Scientist: Our target is a formyltransferase domain-containing protein from Campylobacter, possibly just one domain of it, and the binder is a nanobody.

The target sequence is: MNEVKEIFVSIGRDDINESMGSLLSCGVIDSMDIMALVSAIENRYKKSLDAQFITRDSFESFEAIKDMIDRAFGS

The starting nanobody is: EVQLVESGGGLVQPGRSLTLSCAASGFRFGGHPRGWYRQAPGKQRELVAAIRHPRTLFADSVKGRFTISRDNAKNSIYLQMNSLRPEDTALYYCAAIVIYDQALTYWGQGTQVTVSS

Co-folded model of the target and the binder:
Amino acid sequence: MNEVKEIFVSIGRDDINESMGSLLSCGVIDSMDIMALVSAIENRYKKSLDAQFITRDSFESFEAIKDMIDRAFGS
Amino acid sequence: EVQLVESGGGLVQPGRSLTLSCAASGFRFGGHPRGWYRQAPGKQRELVAAIRHPRTLFADSVKGRFTISRDNAKNSIYLQMNSLRPEDTALYYCAAIVIYDQALTYWGQGTQVTVSS
């Protein structure tokens, strides 16, 4: 969870924390934030994030993002 | 058929400027984020700039030198690259992301920018 928080901070969203859910569904984050998150994730892990993993469900919580990273990069 | 077509690349000397254009067809991208990636040989691709009006973002390496703009009537975005450096040499891609239930990512074929003496 610390790593997902660091990723949000790196895109200027230090207002987002792990207690929050429905991030995309409730408009806490938007599609621009997703583009920034994808870039930040790729830079952090030095790997390309395949489009199949870039789904609405993948960005709804810290757990969802961490799970997406694990599925995409094998962690 | 959805297409993104880049133009404006070329060979320029350090310190000079270039403007890249990305024209879209087959889908109207107003309201969706669009941006520019670049990839140099042997390097990881990186997001250079993105726009979803009124928000913009830039990579730290280009902040203050590059600007991004849109023209929704022409379904286009533009990257103004000033004070170019040899390390800006890369293939520059236009990209867009559309998120409904599933993410749809769109990529152009790229335009080469070479900054060399």

Where do they meet?

Colleague: At a mostly helical site. Target M32, I34, M35 and I54 offer nonpolar surface, while target D30, D33 and E42 supply negative charge. All three of the nanobody's CDR loops make contact, as does part of its framework. Numbering runs sequentially along each chain, without an antibody scheme. The structures and binding effects are all computed, and would need confirming by experiment.

Scientist: We compare each candidate with the reference, the best design so far, beginning with the starting nanobody. Should R55->W be avoided?

Colleague: Yes, predicted binding drops sharply. In CDR2, R55 forms salt bridges with target D30 and D33 and rests against target M32, although it lies near the like charge of target R13. The tryptophan candidate cannot be placed reliably on the target. Losing a positive charge beside two aspartates is a plausible cause.

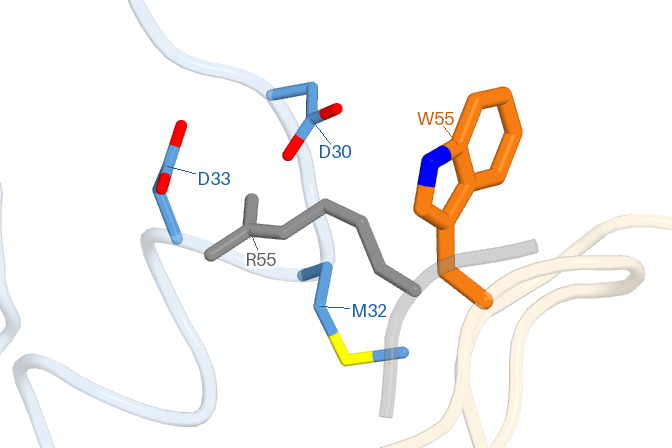
R55->W is shown near target D30, M32 and D33, with the old side chain gray, the new one orange and target residues blue. Here and below, any dashes link polar atoms that lie close in one sampled model; the discussion ignores those that don't recur across predictions.

Scientist: In the model, does R34->Q + L57->V tighten or loosen the complex?

Colleague: It loosens it greatly. R34 in CDR1 only grazes target M35, while L57 in CDR2 lies against target M32 and A36. The shorter valine may not reach that patch, but no dependable arrangement emerges, and either substitution could be responsible.

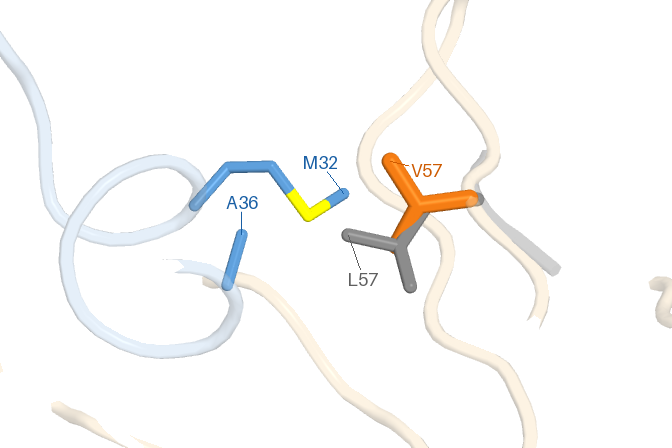
L57->V is shown with target M32 and A36.

Scientist: Is R55->H + I99->M predicted to bind more weakly than the reference, or more strongly?

Colleague: More weakly, the model suggests. I99 in CDR3 contacts target S31, I34 and R56, and the candidate's placement is too uncertain to say what methionine does there. Histidine is shorter than arginine and mostly uncharged, so it probably cannot maintain the salt bridges of nanobody R55.

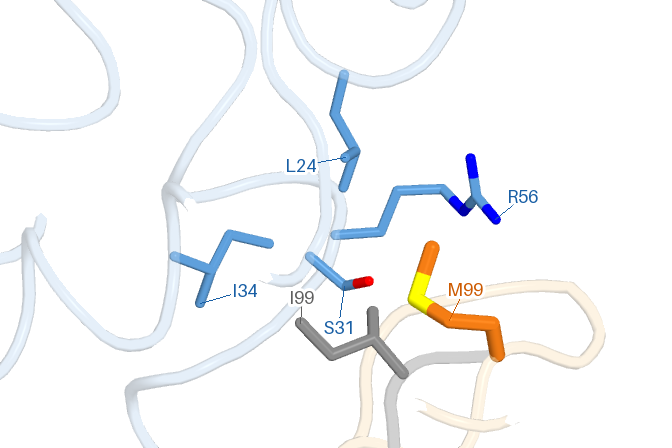
I99->M is shown with target L24, S31, I34 and R56.

Scientist: Should we avoid R55->E + I99->L?

Colleague: Yes, binding is predicted to fall. There is no trustworthy structure from which to read new contacts. Glutamate would put a negative charge where arginine pairs with target D30 and D33, which suggests repulsion, though this candidate doesn't separate the two substitutions.

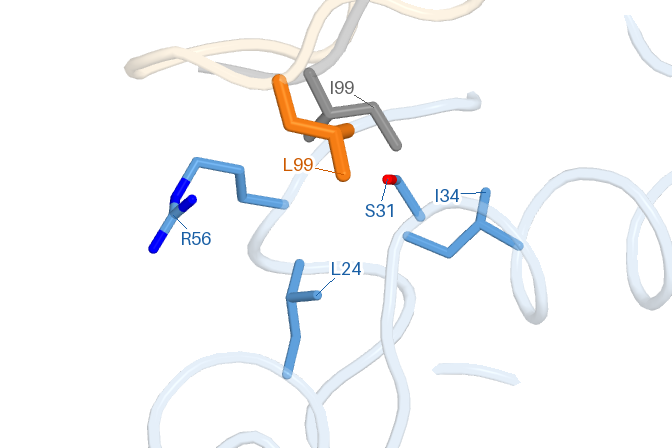
I99->L is shown with target L24, S31, I34 and R56.

Scientist: Does P33->A + I99->L tighten or loosen the modelled complex?

Colleague: It tightens it greatly, and this candidate becomes the reference. In CDR1, P33 sits against target S31, M32 and M35. Alanine keeps the first two contacts and adds a backbone hydrogen bond to target S31, perhaps because it has the backbone NH that proline lacks. L99 still touches target S31, trades its packing against target I34 and R56 for target L24, and makes a backbone hydrogen bond to target R56. Framework R45 also gains a hydrogen bond to the backbone of target L49.

Neither substitution can take sole credit, but since leucine is acceptable here, R55->E looks the likelier cause of the previous loss.

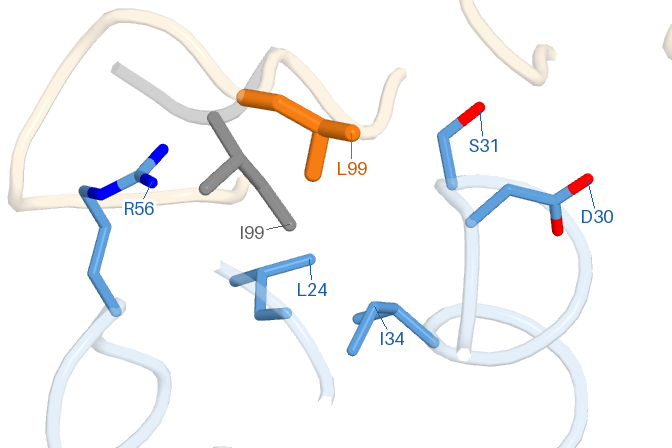
I99->L is shown with target L24, D30, S31, I34 and R56.

Scientist: Would adding Q102->S + L104->H make computed binding weaker or stronger?

Colleague: Weaker, the model predicts. In this reference's CDR3, Q102 lies against target R56 and pairs with it backbone to backbone. L104 pairs likewise with target I54 and nestles among target I34, I54, T55, R56 and F59. Serine barely reaches target R56, and histidine holds no steady contact, perhaps being too polar for that largely hydrophobic spot.

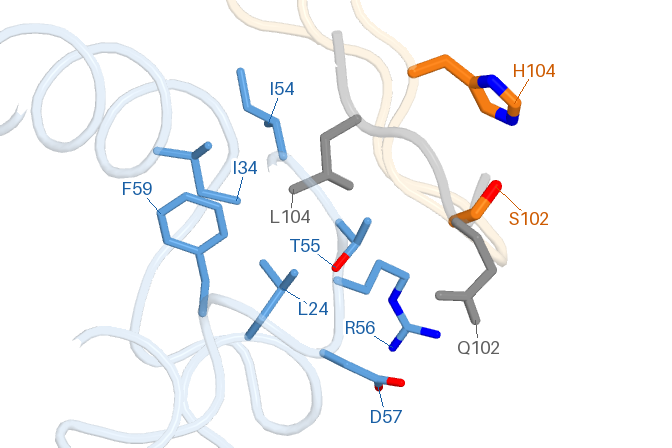
L104->H and Q102->S are shown with target residues including I34, I54, R56 and F59.

Scientist: Is A33->H + R55->M something to avoid?

Colleague: Yes, computed binding falls steeply, and the complex has no reliable geometry. Histidine may be too bulky where A33 meets target S31 and M32, and methionine cannot replace arginine's salt bridges to target D30 and D33. Either or both could matter.

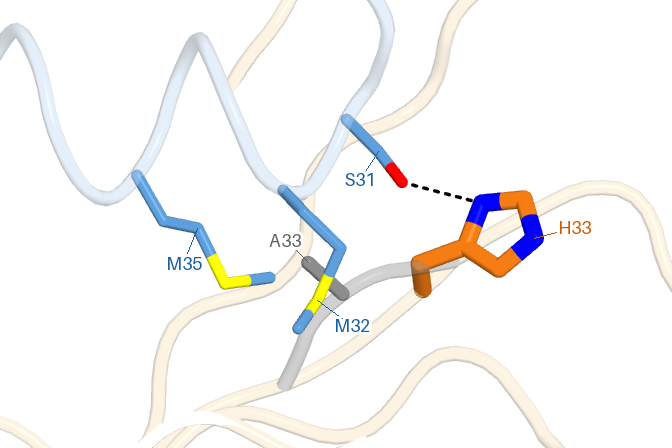
A33->H is shown with target S31, M32 and M35.

Scientist: In the model, does T105->M tighten or loosen the complex?

Colleague: It tightens it greatly, so it joins P33->A + I99->L in the reference. Both threonine and methionine at this CDR3 position contact target I54. Nearby, Q102 gains hydrogen bonds to the backbone of target R56 and D57, while A33 loses target M32 and L99 loses target L24. The longer, nonpolar side chain may cover target I54 better and help settle the loop.

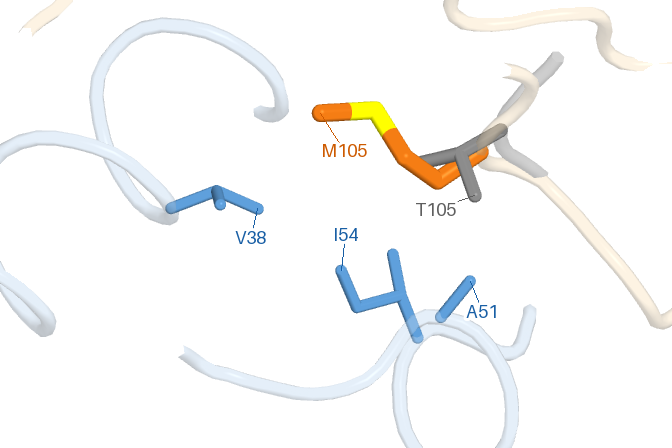
T105->M is shown with target V38, A51 and I54.

Scientist: Would Q102->L + L104->I be expected to bind more weakly than that reference, or more strongly?

Colleague: Far more weakly, by prediction. Both positions keep their backbone pairing, but leucine cannot make glutamine's additional hydrogen bonds to target R56 and D57, and isoleucine loses the contact with target F59. Polarity at the first position and shape at the second may both count.

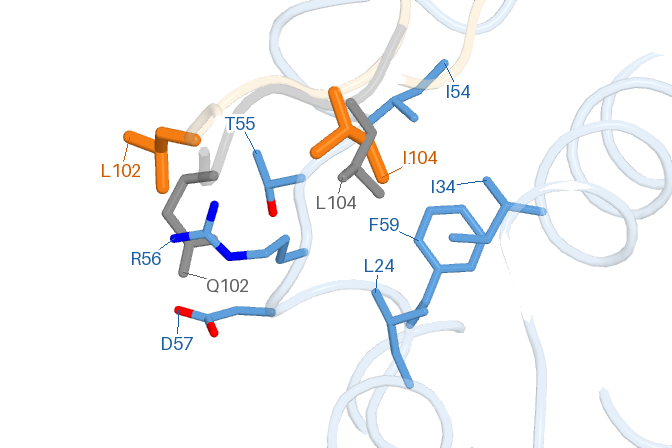
L104->I and Q102->L are shown with target residues including I54, R56, D57 and F59.

Scientist: Should I97->D be avoided?

Colleague: Yes, expected binding drops a long way. I97 in CDR3 fits against target S31, I34 and M35. Aspartate loses target M35, and Q102 loses some of its hydrogen bonds and its packing against target R56. Burying a charge beside nonpolar side chains is probably costly.

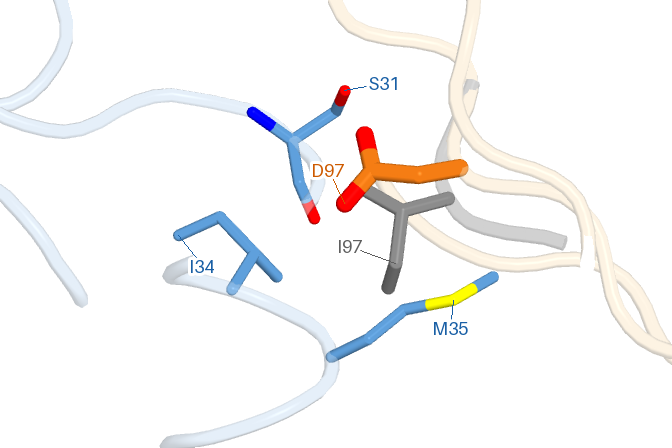
I97->D is shown with target S31, I34 and M35.

Scientist: Does D101->N make the modelled complex tighter or looser?

Colleague: Neither; it is about the same, and the reference stays. Both side chains at this CDR3 position hardly touch target R56, so the negative charge seems to contribute little.

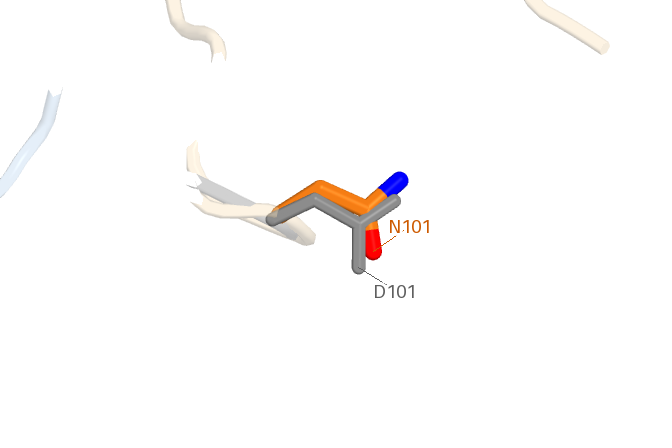
D101->N is shown with no target residue close enough to draw.

Scientist: Is the A95->L candidate predicted to bind more weakly or more strongly?

Colleague: Much more weakly, in the model. A95, at the base of CDR3, only brushes target M35, whereas leucine packs against it. Framework Y37 gains a hydrogen bond to target E42, but G31 in CDR1 loses its backbone hydrogen bond to target S31. The extra bulk may shift the fit, though the contacts don't clearly explain so large a loss.

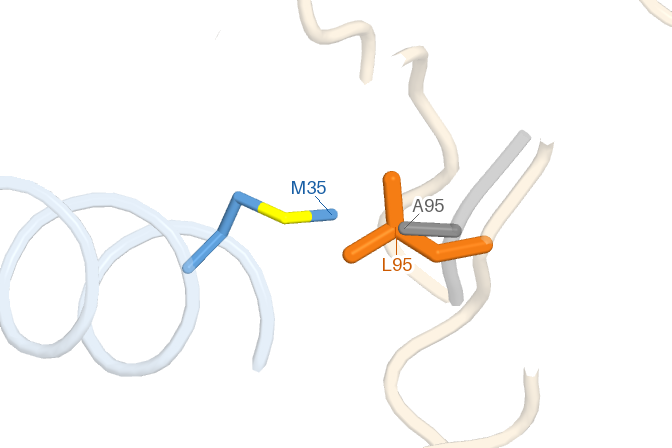
A95->L is shown with target M35.

Scientist: Should we avoid A96->Y + L104->W?

Colleague: Yes, predicted binding is far weaker. A96 in CDR3 has a marginal contact with target M35, and tyrosine has no steady one. Tryptophan merely grazes target I54, giving up leucine's extensive packing and backbone pairing, and G31 again loses its bond to target S31. The rings may be too large, but their effects can't be separated.

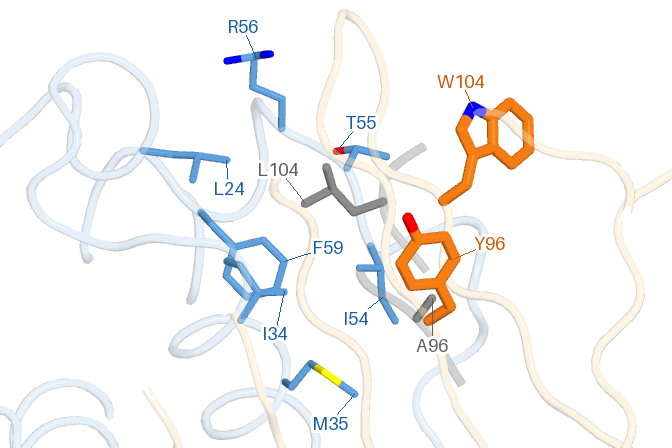
L104->W and A96->Y are shown with target residues including I34, M35, I54 and F59.

Scientist: Does R34->K tighten or loosen the computed complex?

Colleague: It loosens it, although the charge is preserved and both side chains scarcely touch target M35. Q102 loses hydrogen bonds to the backbone of target R56 and D57, so the arginine may help indirectly by supporting the shape of CDR3. That would also fit the earlier loss involving R34->Q.

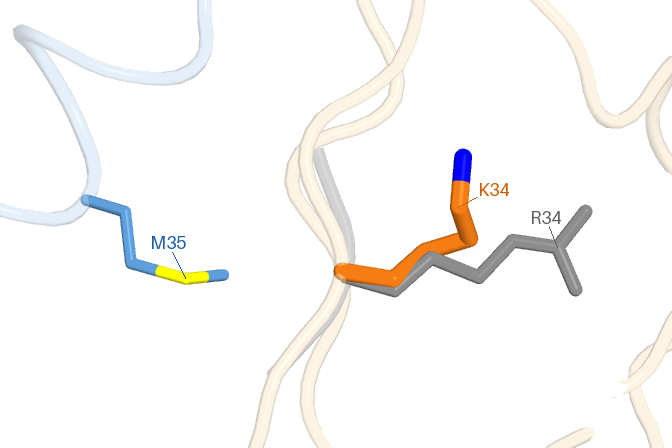
R34->K is shown with target M35.

Scientist: Would I51->V be expected to bind more weakly than the reference, or more strongly?

Colleague: Probably neither; the predictions are roughly equal, so isoleucine stays. Either residue at this CDR2 position only skims target M32. Framework Q44 loses a hydrogen bond to the backbone of target K47, with no evident cost.

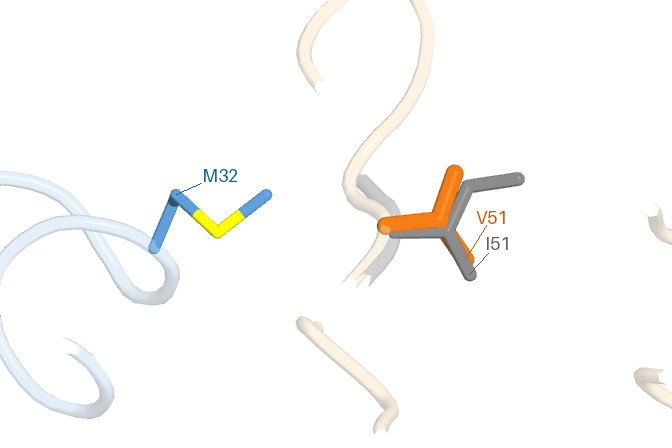
I51->V is shown with target M32.

Scientist: Is I97->A one to avoid?

Colleague: Yes, modelled binding drops. Alanine still contacts target S31, I34 and M35, but R52 in CDR2 loses its packing against target D30 and its hydrogen bond to target S31. Alanine probably fills the space less well than isoleucine, while escaping the heavier penalty of aspartate's charge.

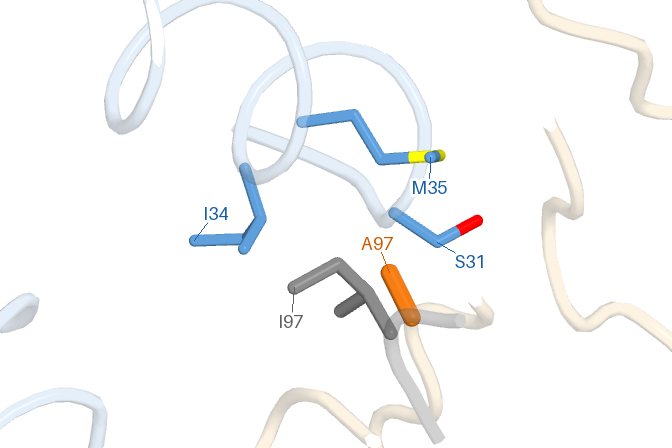
I97->A is shown with target S31, I34 and M35.

Scientist: In the model, does A50->K + I97->N tighten or loosen the complex?

Colleague: It loosens it severely, leaving no credible placement on the target. A50 in CDR2 sits against target M32 and M35, on the same helix that I97 contacts. A long, charged lysine and a polar asparagine both seem ill suited to that greasy surface, though their shares of the loss are unknown.

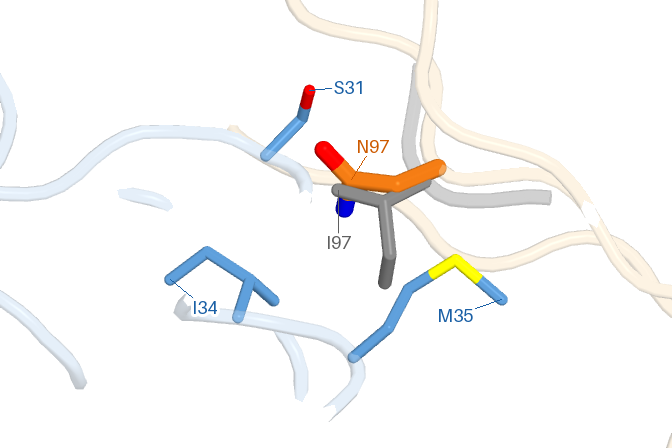
I97->N is shown with target S31, I34 and M35.

Scientist: Which design comes out best overall?

Colleague: The one carrying P33->A + I99->L + T105->M. It is predicted to bind far better than the starting nanobody, with a confidently modelled interface.

Its sequence is: EVQLVESGGGLVQPGRSLTLSCAASGFRFGGHARGWYRQAPGKQRELVAAIRHPRTLFADSVKGRFTISRDNAKNSIYLQMNSLRPEDTALYYCAAIVLYDQALMYWGQGTQVTVSS

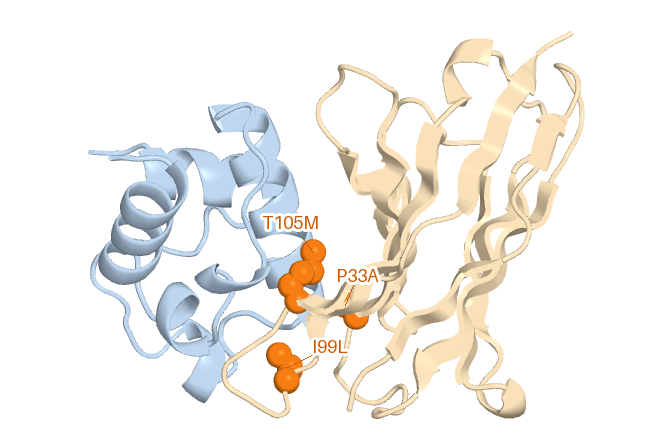
The whole final complex is shown with the target pale blue, the nanobody pale orange and the side chains that differ from the start as orange spheres.

Scientist: So what does this target want from a binder?

Colleague: The predictions favor a snug nonpolar center with charged and hydrogen-bonding partners around it. Nanobody L47, A50, L57 and I97 cover the patch formed by target M32, I34 and M35. Nanobody R52 and R55 pair with target D30, and R45 with target E42. In CDR1, the small G31 and A33 offer backbone hydrogen bonds to target S31.

Along the target stretch from I54 to F59, the predictions favor a CDR3 with glutamine at 102 for hydrogen bonding, leucine at 104 for packing and methionine at 105 against target I54. Leucine at 99 is favored together with alanine at 33.

They argue against a charged or undersized residue at nanobody position 97, extra bulk at 95, and even lysine at 34. Every candidate replacing nanobody R55 or L104 also has weaker predicted binding, although L104 is only ever changed alongside another residue. Conservative substitutions at nanobody positions 51 and 101, which hardly meet the target, are expected to make little difference.